Minibinder mutations along a strand edge of Archease

An arginine projects from an exposed strand of bacterial Archease, the target here, and the starting 68-residue minibinder surrounded its long side chain with a helix and a strand. All structures and binding outcomes below are predictions, with no experiments behind them.

Target sequence: MKNFEVLEHTADIGGRVYGRDVIELFLNAAELLYYLAGVKYAGEGKTAKIELTSLTMEELLVKFLNELIYYMEMEKMGGKITRLSIGKKKEGLNLLCEMTGKSISVEREIKAATYHNLRIAEEEKGTFVSEIIFDI

Starting binder: MEEEEREVSLDDLEPDMREAVEKELELYPDEDEPEVHLRFTFEEGGLPKVGRARIKIENGEVKIYLYN

Structure prediction before any mutation:
């Protein structure tokens, strides 16, 4: 199973992301984002911690990607995710992400991950799929 | 290929794995039946490893499932 494949549009960019579970799907979505932005690693950075809540898994994915975009744009930082957890609770979902970041530059600015036609589907047992579109 | 889960107790976990699981449980102090999926990196014998766990509370009891 491939991690992702790029989908091209005339105005926006995106991809189809795969995972054996939702954690892997989120990690592969982060890889897609870095790939589309053309991230180049320049040196050492610092650690980062991301904590999010949402009502749906789709909302959580968009929030997660938009946090990564924030770090890429405002902090010039991206890197290895050393911890990712997603928990279900009575009234929604929690995400905790820890990242060992590096200084980066990007070849293309990405403004946001969008909700446009966003859906996370389990096409068969152990195959989660999502199509993600980014604003540029 | 089949992925096998193995149920373990908190006390049977290696220190790094136990710490990672305990950190997750602290995020749900008011939840009766949380279910958490966790992936994290750690070192074992100086080598990088990836841990995968599913954590839940059922009937007041913490259940932990590890993957190969």
């Amino acid at each position: 199973m491939k991690n992702f494949e790029v989908l091209e549009h005339t105005a926006d960019i995106g991809g189809r992301v795969y995972g054996r579970d939702v954690i892997e799907l989120f990690l592969n979505a982060a890889e897609l984002l870095y790939y589309l932005a053309g991230v180049k690693y320049a040196g050492e950075g610092k650690t980062a911690k991301i904590e999010l809540t949402s009502l749906t898994m789709e909302e959580l994915l968009v929030k997660f990607l938009n946090e990564l975009i924030y770090y890429m744009e405002m902090e010039k930082m991206g890197g290895k995710i050393t911890r990712l957890s997603i928990g279900k609770k009575k009234e929604g979902l929690n995400l905790l992400c820890e990242m060992t970041g590096k200084s980066i530059s990007v070849e293309r600015e990405i403004k946001a991950a969008t909700y446009h036609n966003l859906r996370i589907a389990e096409e068969e047992k152990g195959t989660f799929v999502s199509e993600i579109i980014f604003d540029i | 290929m089949e992925e096998e889960e193995r149920e373990v107790s908190l006390d049977d976990l290696e220190p790094d794995m136990r710490e990672a699981v305990e950190k997750e449980l602290e995020l749900y102090p008011d939840e009766d039946e949380p279910e958490v999926h966790l992936r994290f990196t750690f070192e074992e014998g100086g080598l990088p490893k990836v841990g995968r766990a599913r954590i839940k509370i059922e009937n007041g009891e913490v259940k932990i499932y590890l993957y190969n």

That arginine was the target's Arg83. The binder's first strand ran alongside it, with Glu35, His37, Arg39 and Thr41 forming backbone hydrogen bonds to the target's Lys88, Ile86, Leu84 and Thr82, respectively. The binder's Ala20, Lys23 and Glu24 met Arg83 from the helix, and Leu38 and Phe40 from the strand.

In trial 1, E3R was predicted to bind far more tightly than the starting design. Glu3, in the binder's N-terminal loop, had formed a salt bridge with the target's Arg20. Arg3 lay against Arg20 despite their shared charge and bridged to the target's Asp21 and Glu24. The binder's Tyr67 gained a hydrogen bond to Asp21, while its Arg52 lost a salt bridge there. Pairing with this acidic patch probably outweighed the repulsion, and the variant became the current lead.

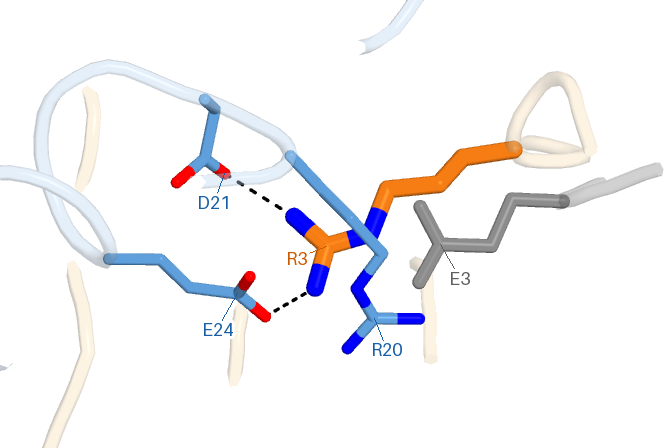
E3R near the target's Arg20, Asp21 and Glu24, with the old side chain gray, the new one orange and target residues blue. The close-ups each come from a single predicted structure, whose polar contacts are dashed; some don't hold up in repeat predictions, and the text doesn't count them.

Trial 2, E24D, came out behind in the prediction and was dropped. On the binder's helix, Asp24 kept the salt bridge to the target's Arg83 and the hydrogen bond to Ser85, but no longer rested against Arg83. The binder's Glu31 also lost touch with the target's Lys89 and Lys90, as Asp32 moved against Lys89. Aspartate is one methylene shorter, so it may have made the same polar bonds with a poorer fit.

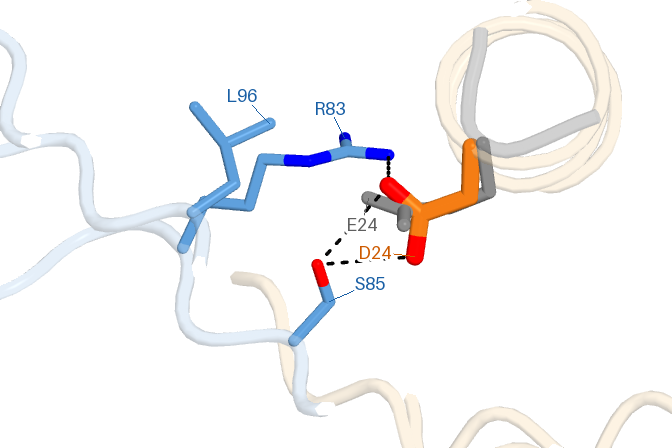
E24D with the target's Arg83, Ser85 and Leu96.

A20W+Y28Q+H37L, in trial 3, fell far behind in the prediction and was discarded. Ala20 had hydrogen-bonded through its backbone to the target's Arg83, Tyr28 had lain against Gly87, Lys89 and Asn94, and His37 had touched Ile23 while pairing with Ile86. The variant could not be placed reliably on the target, so its contacts were unknown. Crowding by tryptophan or loss of the tyrosine ring were possible causes, but neither was isolated.

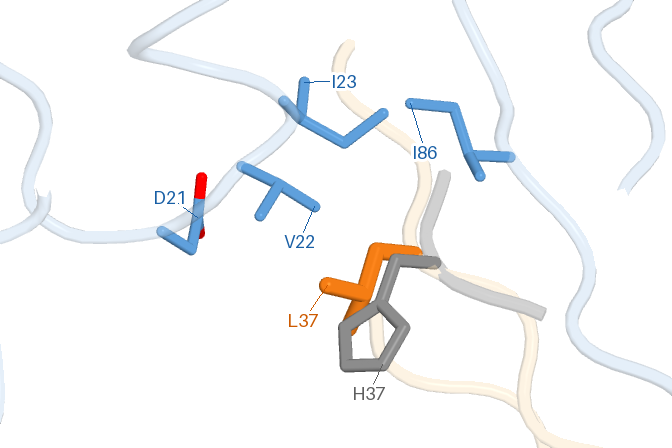
H37L with the target's Asp21, Val22, Ile23 and Ile86.

Trial 4, V62P, left predicted binding about level and was not kept. Neither residue at this position in the binder's third strand made lasting contact with the target. Elsewhere, the binder's Leu27 left the target's Leu96, and Asp32 again replaced Glu31 against Lys89. That this loop shift recurred without a penalty suggested it mattered little.

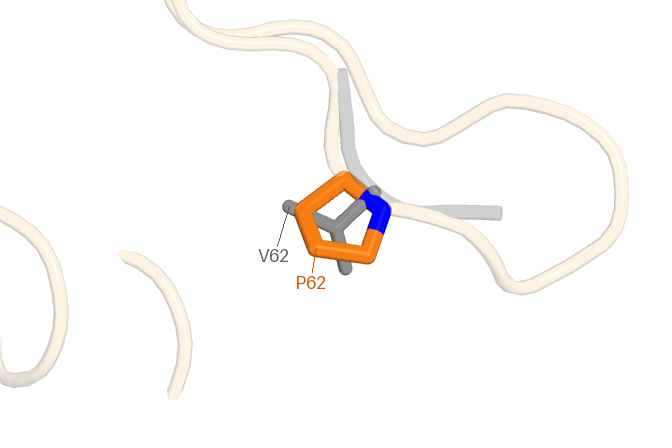
V62P, with no target residue near enough to draw.

With E2Y in trial 5, the prediction hardly moved and the current lead stayed. Glu2, in the N-terminal loop, had both touched the target's Lys125 and formed a salt bridge with it. Tyr2 retained only the touch, so the charge pair appeared dispensable or replaceable by a ring.

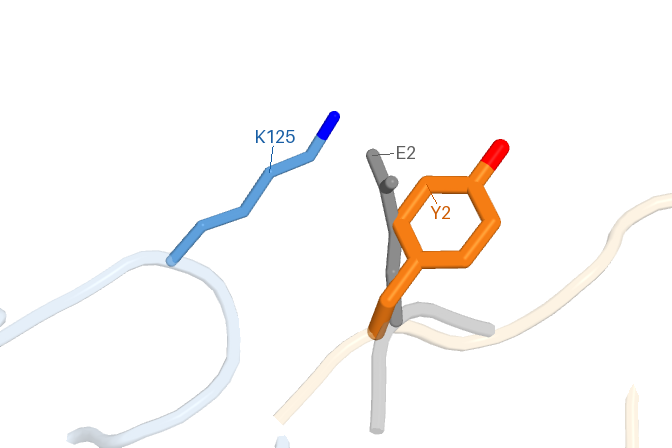
E2Y beside the target's Lys125.

Trial 6 combined A20W+E35D+R39A, which was predicted to bind far more weakly and was set aside. Trp20 leaned on the target's Arg83 in place of the earlier backbone hydrogen bond. Asp35 and Ala39 preserved the strand pairing, but alanine could not reach the target's Ile23 and Leu27, which the long stem of Arg39 had covered. The binder's Arg3 also lost its contacts with the target's Arg20 and Glu24. Bulk at position 20 and an uncovered hydrophobic patch were both plausible costs.

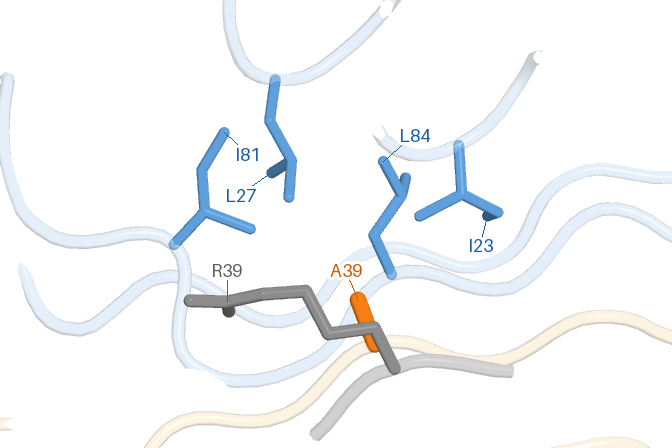
R39A with the target's Ile23, Leu27, Ile81 and Leu84.

In trial 7, M1Q+P34A+H37L came out ahead in the prediction and became the current lead, with E3R retained. Position 1 stayed clear of the target, and Ala34 only grazed Lys88 and Lys89, much as Pro34 had grazed Lys88. Leu37 kept the backbone pairing with the target's Ile86 and the contact with Ile23, and added one with Asp21. Leucine may have suited the nonpolar Ile23 better than histidine, although no mutation was isolated. Its presence here suggested that H37L alone had not caused the setback in trial 3.

The gain came although the binder's Tyr28 left the target's Asn94, Glu31 lost its hydrogen bond to Lys90, and Glu24 stopped resting against Arg83. The last two losses had also occurred in trial 2, so the contacts did not fully explain that earlier result.

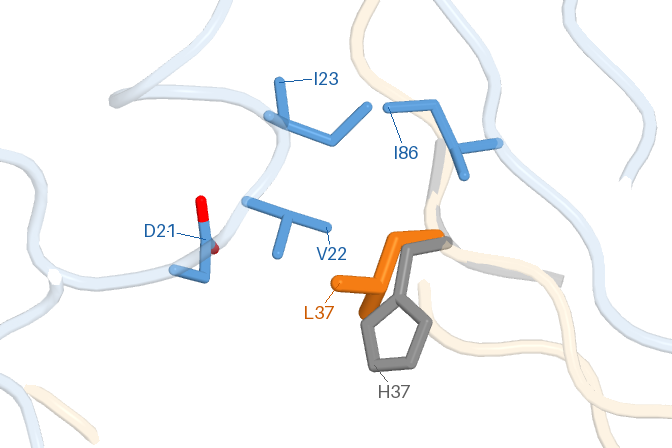
H37L beside the target's Asp21, Val22, Ile23 and Ile86.

Trial 8, K23E, made no real difference to predicted binding and was not adopted. Lys23, on the binder's helix, had lain along the target's Arg83 and formed a salt bridge with Glu98. Glu23 instead bridged to Lys49 and Arg83 while sitting near the like charge of Glu98, and the binder's Tyr28 regained contact with Asn94. This mixed patch offered partners for either charge, which probably explained the even trade.

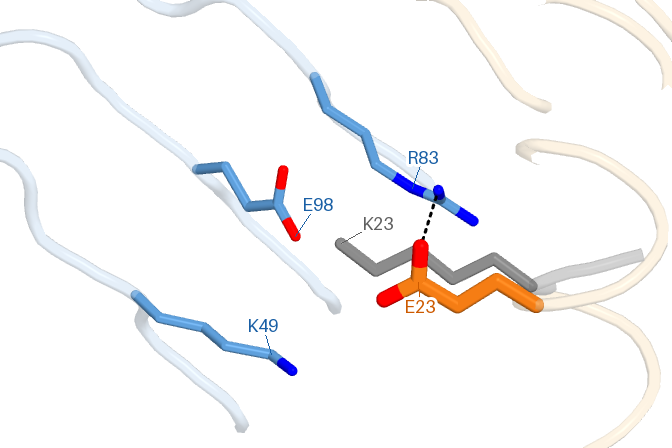
K23E among the target's Lys49, Arg83 and Glu98.

For R39V+R52L+L66E in trial 9, the prediction was weaker binding, and the current lead stood. Val39 still touched the target's Ile23 and Leu27 and paired with Leu84. Leu52, in the second strand, removed a positive charge near the target's Arg20 but made no contact, and position 66 remained off the interface. The binder's Tyr67 lost its hydrogen bond to Asp21, and its Leu27 left the target's Leu96. The cost may have been indirect, through changes in the binder's sheet, but could not be assigned to one mutation.

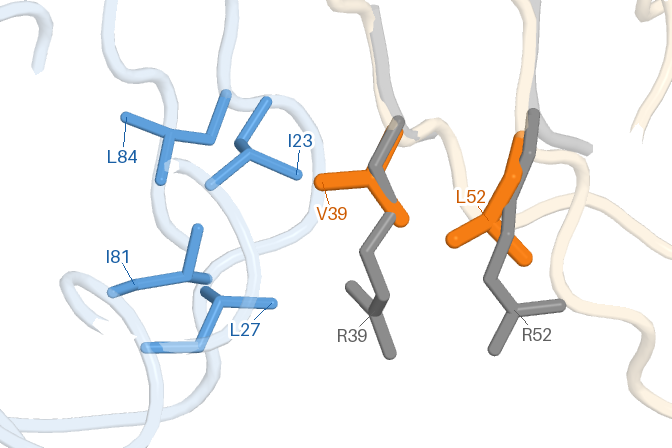
R39V and R52L, shown with the target's Ile23, Leu27, Ile81 and Leu84.

E24L+E35L+T41F, trial 10, was predicted to bind much more weakly and was dropped. Leu24 touched the target's Ser85 but could form neither glutamate's hydrogen bond to it nor the salt bridge to Arg83. Leu35 and Phe41 kept their backbone bonds to Lys88 and Thr82. The binder's Ala20 lost its bond to Arg83, and Arg3 lost its contacts with Arg20 and Asp21. Removing an acid beside Arg83 was a likely contributor, though not separately tested.

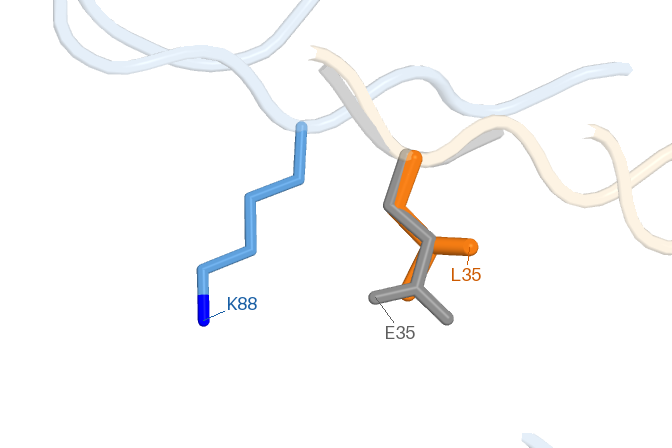
E35L beside the target's Lys88.

Trial 11, E33Q+E35P+L38A, finished far behind in the prediction and was discarded. All three positions lay in the binder's first strand, where Glu33 had brushed the target's Lys88 to Lys90, Glu35 had paired with Lys88, and Leu38 had covered Arg83 and Ser85. No dependable binding arrangement emerged for the variant. Proline lacks the backbone NH used in strand pairing, and alanine offers much less surface than leucine, so either could have undermined the interface.

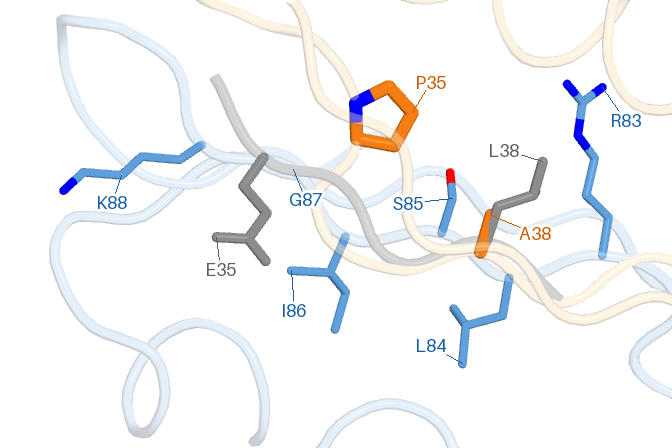
L38A and E35P along the target's strand from Arg83 to Lys88.

In trial 12, E14N tied with the current lead in the prediction and was not kept. This loop position made no consistent target contact before or after, so its charge apparently mattered little.

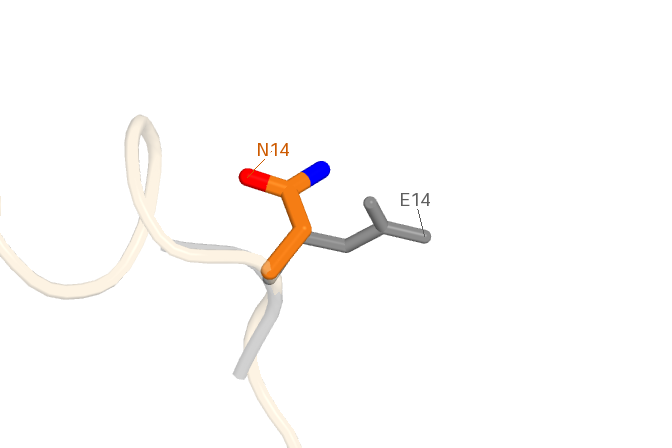
E14N, with no target residue within drawing range.

Predicted binding was essentially unchanged by E33R in trial 13, and the current lead remained. Like Glu33, Arg33 only skimmed the target's Lys88, Lys89 and Lys90. Reversing a charge near lysines might seem costly, but this side chain was probably too loosely engaged for it to count.

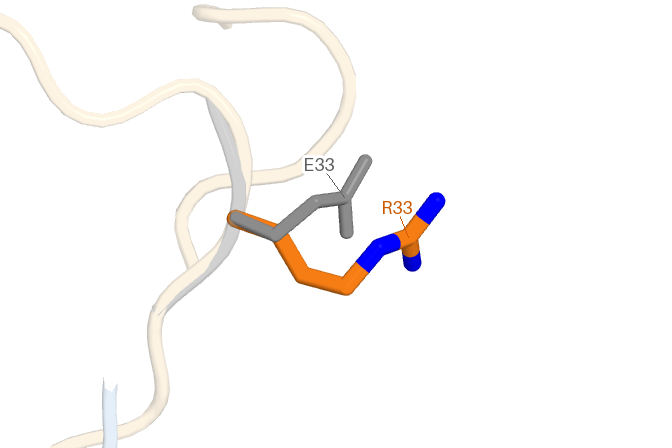
E33R, with no target residue close enough to appear.

Trial 14, A53F, also drew level in the prediction and was not carried forward. Neither alanine nor the much larger phenylalanine engaged the target from this position in the second strand.

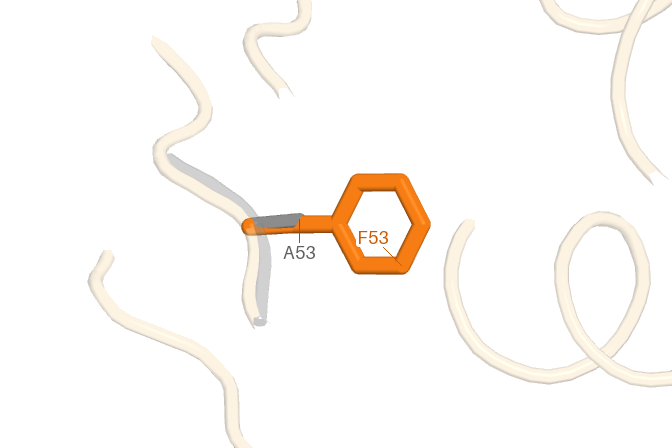
A53F, shown without target residues because none lies close enough.

E33W, in trial 15, was predicted to bind about as tightly as the current lead and did not replace it. Trp33 settled against the target's Lys88 and Lys89, where glutamate had made only glancing contact. An indole can lie well along lysine side chains, but the extra contact brought no evident benefit at this margin of the site.

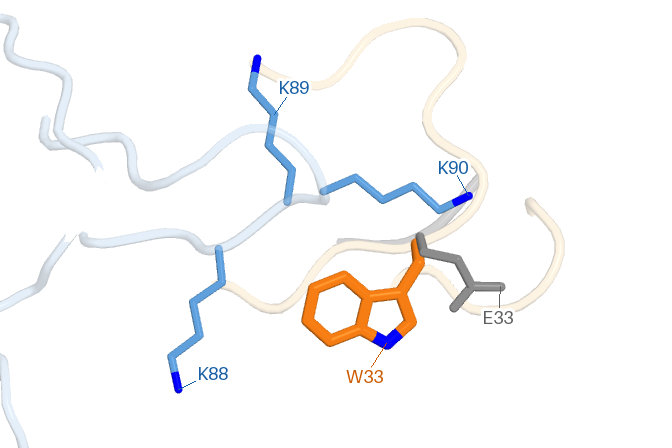
E33W with the target's Lys88, Lys89 and Lys90.

In trial 16, R39Q had little effect on predicted binding and was not adopted. Gln39 kept the backbone pairing with the target's Leu84 and the contact with Ile23, but lost Leu27. Neither arginine's charge nor its reach to Leu27 therefore seemed essential.

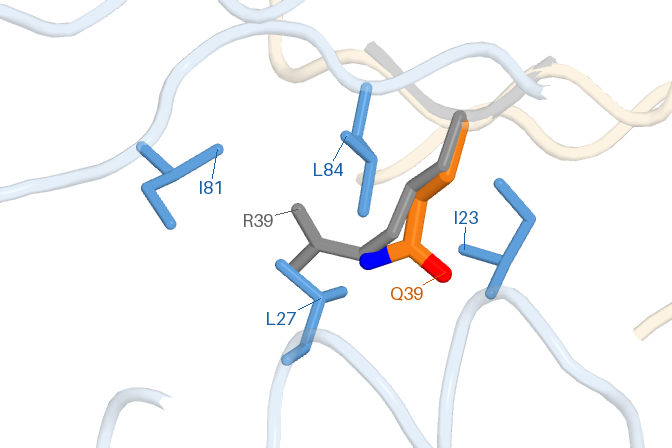
R39Q with the target's Ile23, Leu27, Ile81 and Leu84.

The best design overall was the one from trial 7, carrying M1Q+E3R+P34A+H37L. It was predicted to bind far more tightly than the start, with a confidently modelled interface.

Final binder: QEREEREVSLDDLEPDMREAVEKELELYPDEDEAEVLLRFTFEEGGLPKVGRARIKIENGEVKIYLYN

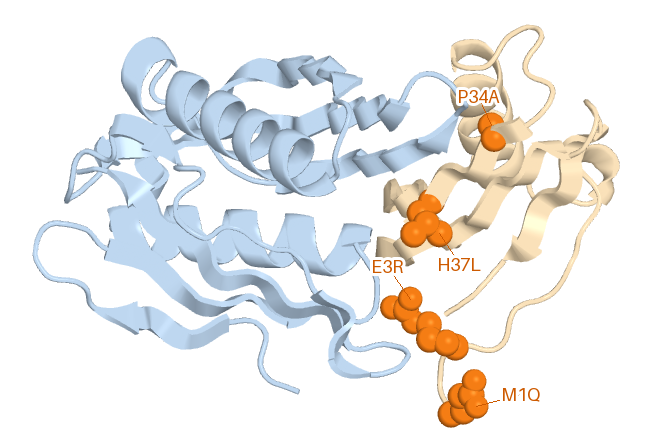
The final complex, with the target pale blue, the binder pale orange and side chains that differ from the start as orange spheres.

The predictions favored a binder that paired its backbone with the target's strand from Thr82 to Lys88, through positions 35, 37, 39 and 41, and placed an arginine at position 3 against the target's Asp21 and Glu24. That arginine was the only gain traced to a single mutation. Around the target's Arg83, they favored glutamate over aspartate at binder position 24, with Ala20, Leu38 and Phe40 retained, and accepted either charge at position 23. Near the target's Ile23, leucine at position 37 was part of an improvement, and either arginine or glutamine served at 39. Binder positions 2, 14, 33, 53 and 62 tolerated the changes tried without gaining from them.

The changes to avoid, beyond E24D, were seen only in combinations and so remained less certain. They included tryptophan at binder position 20, leucine at 24, glutamine in place of Tyr28, proline at the paired position 35, and alanine at 38 or 39. The modelled site rewarded matched charges and close side-chain cover along an intact strand pairing.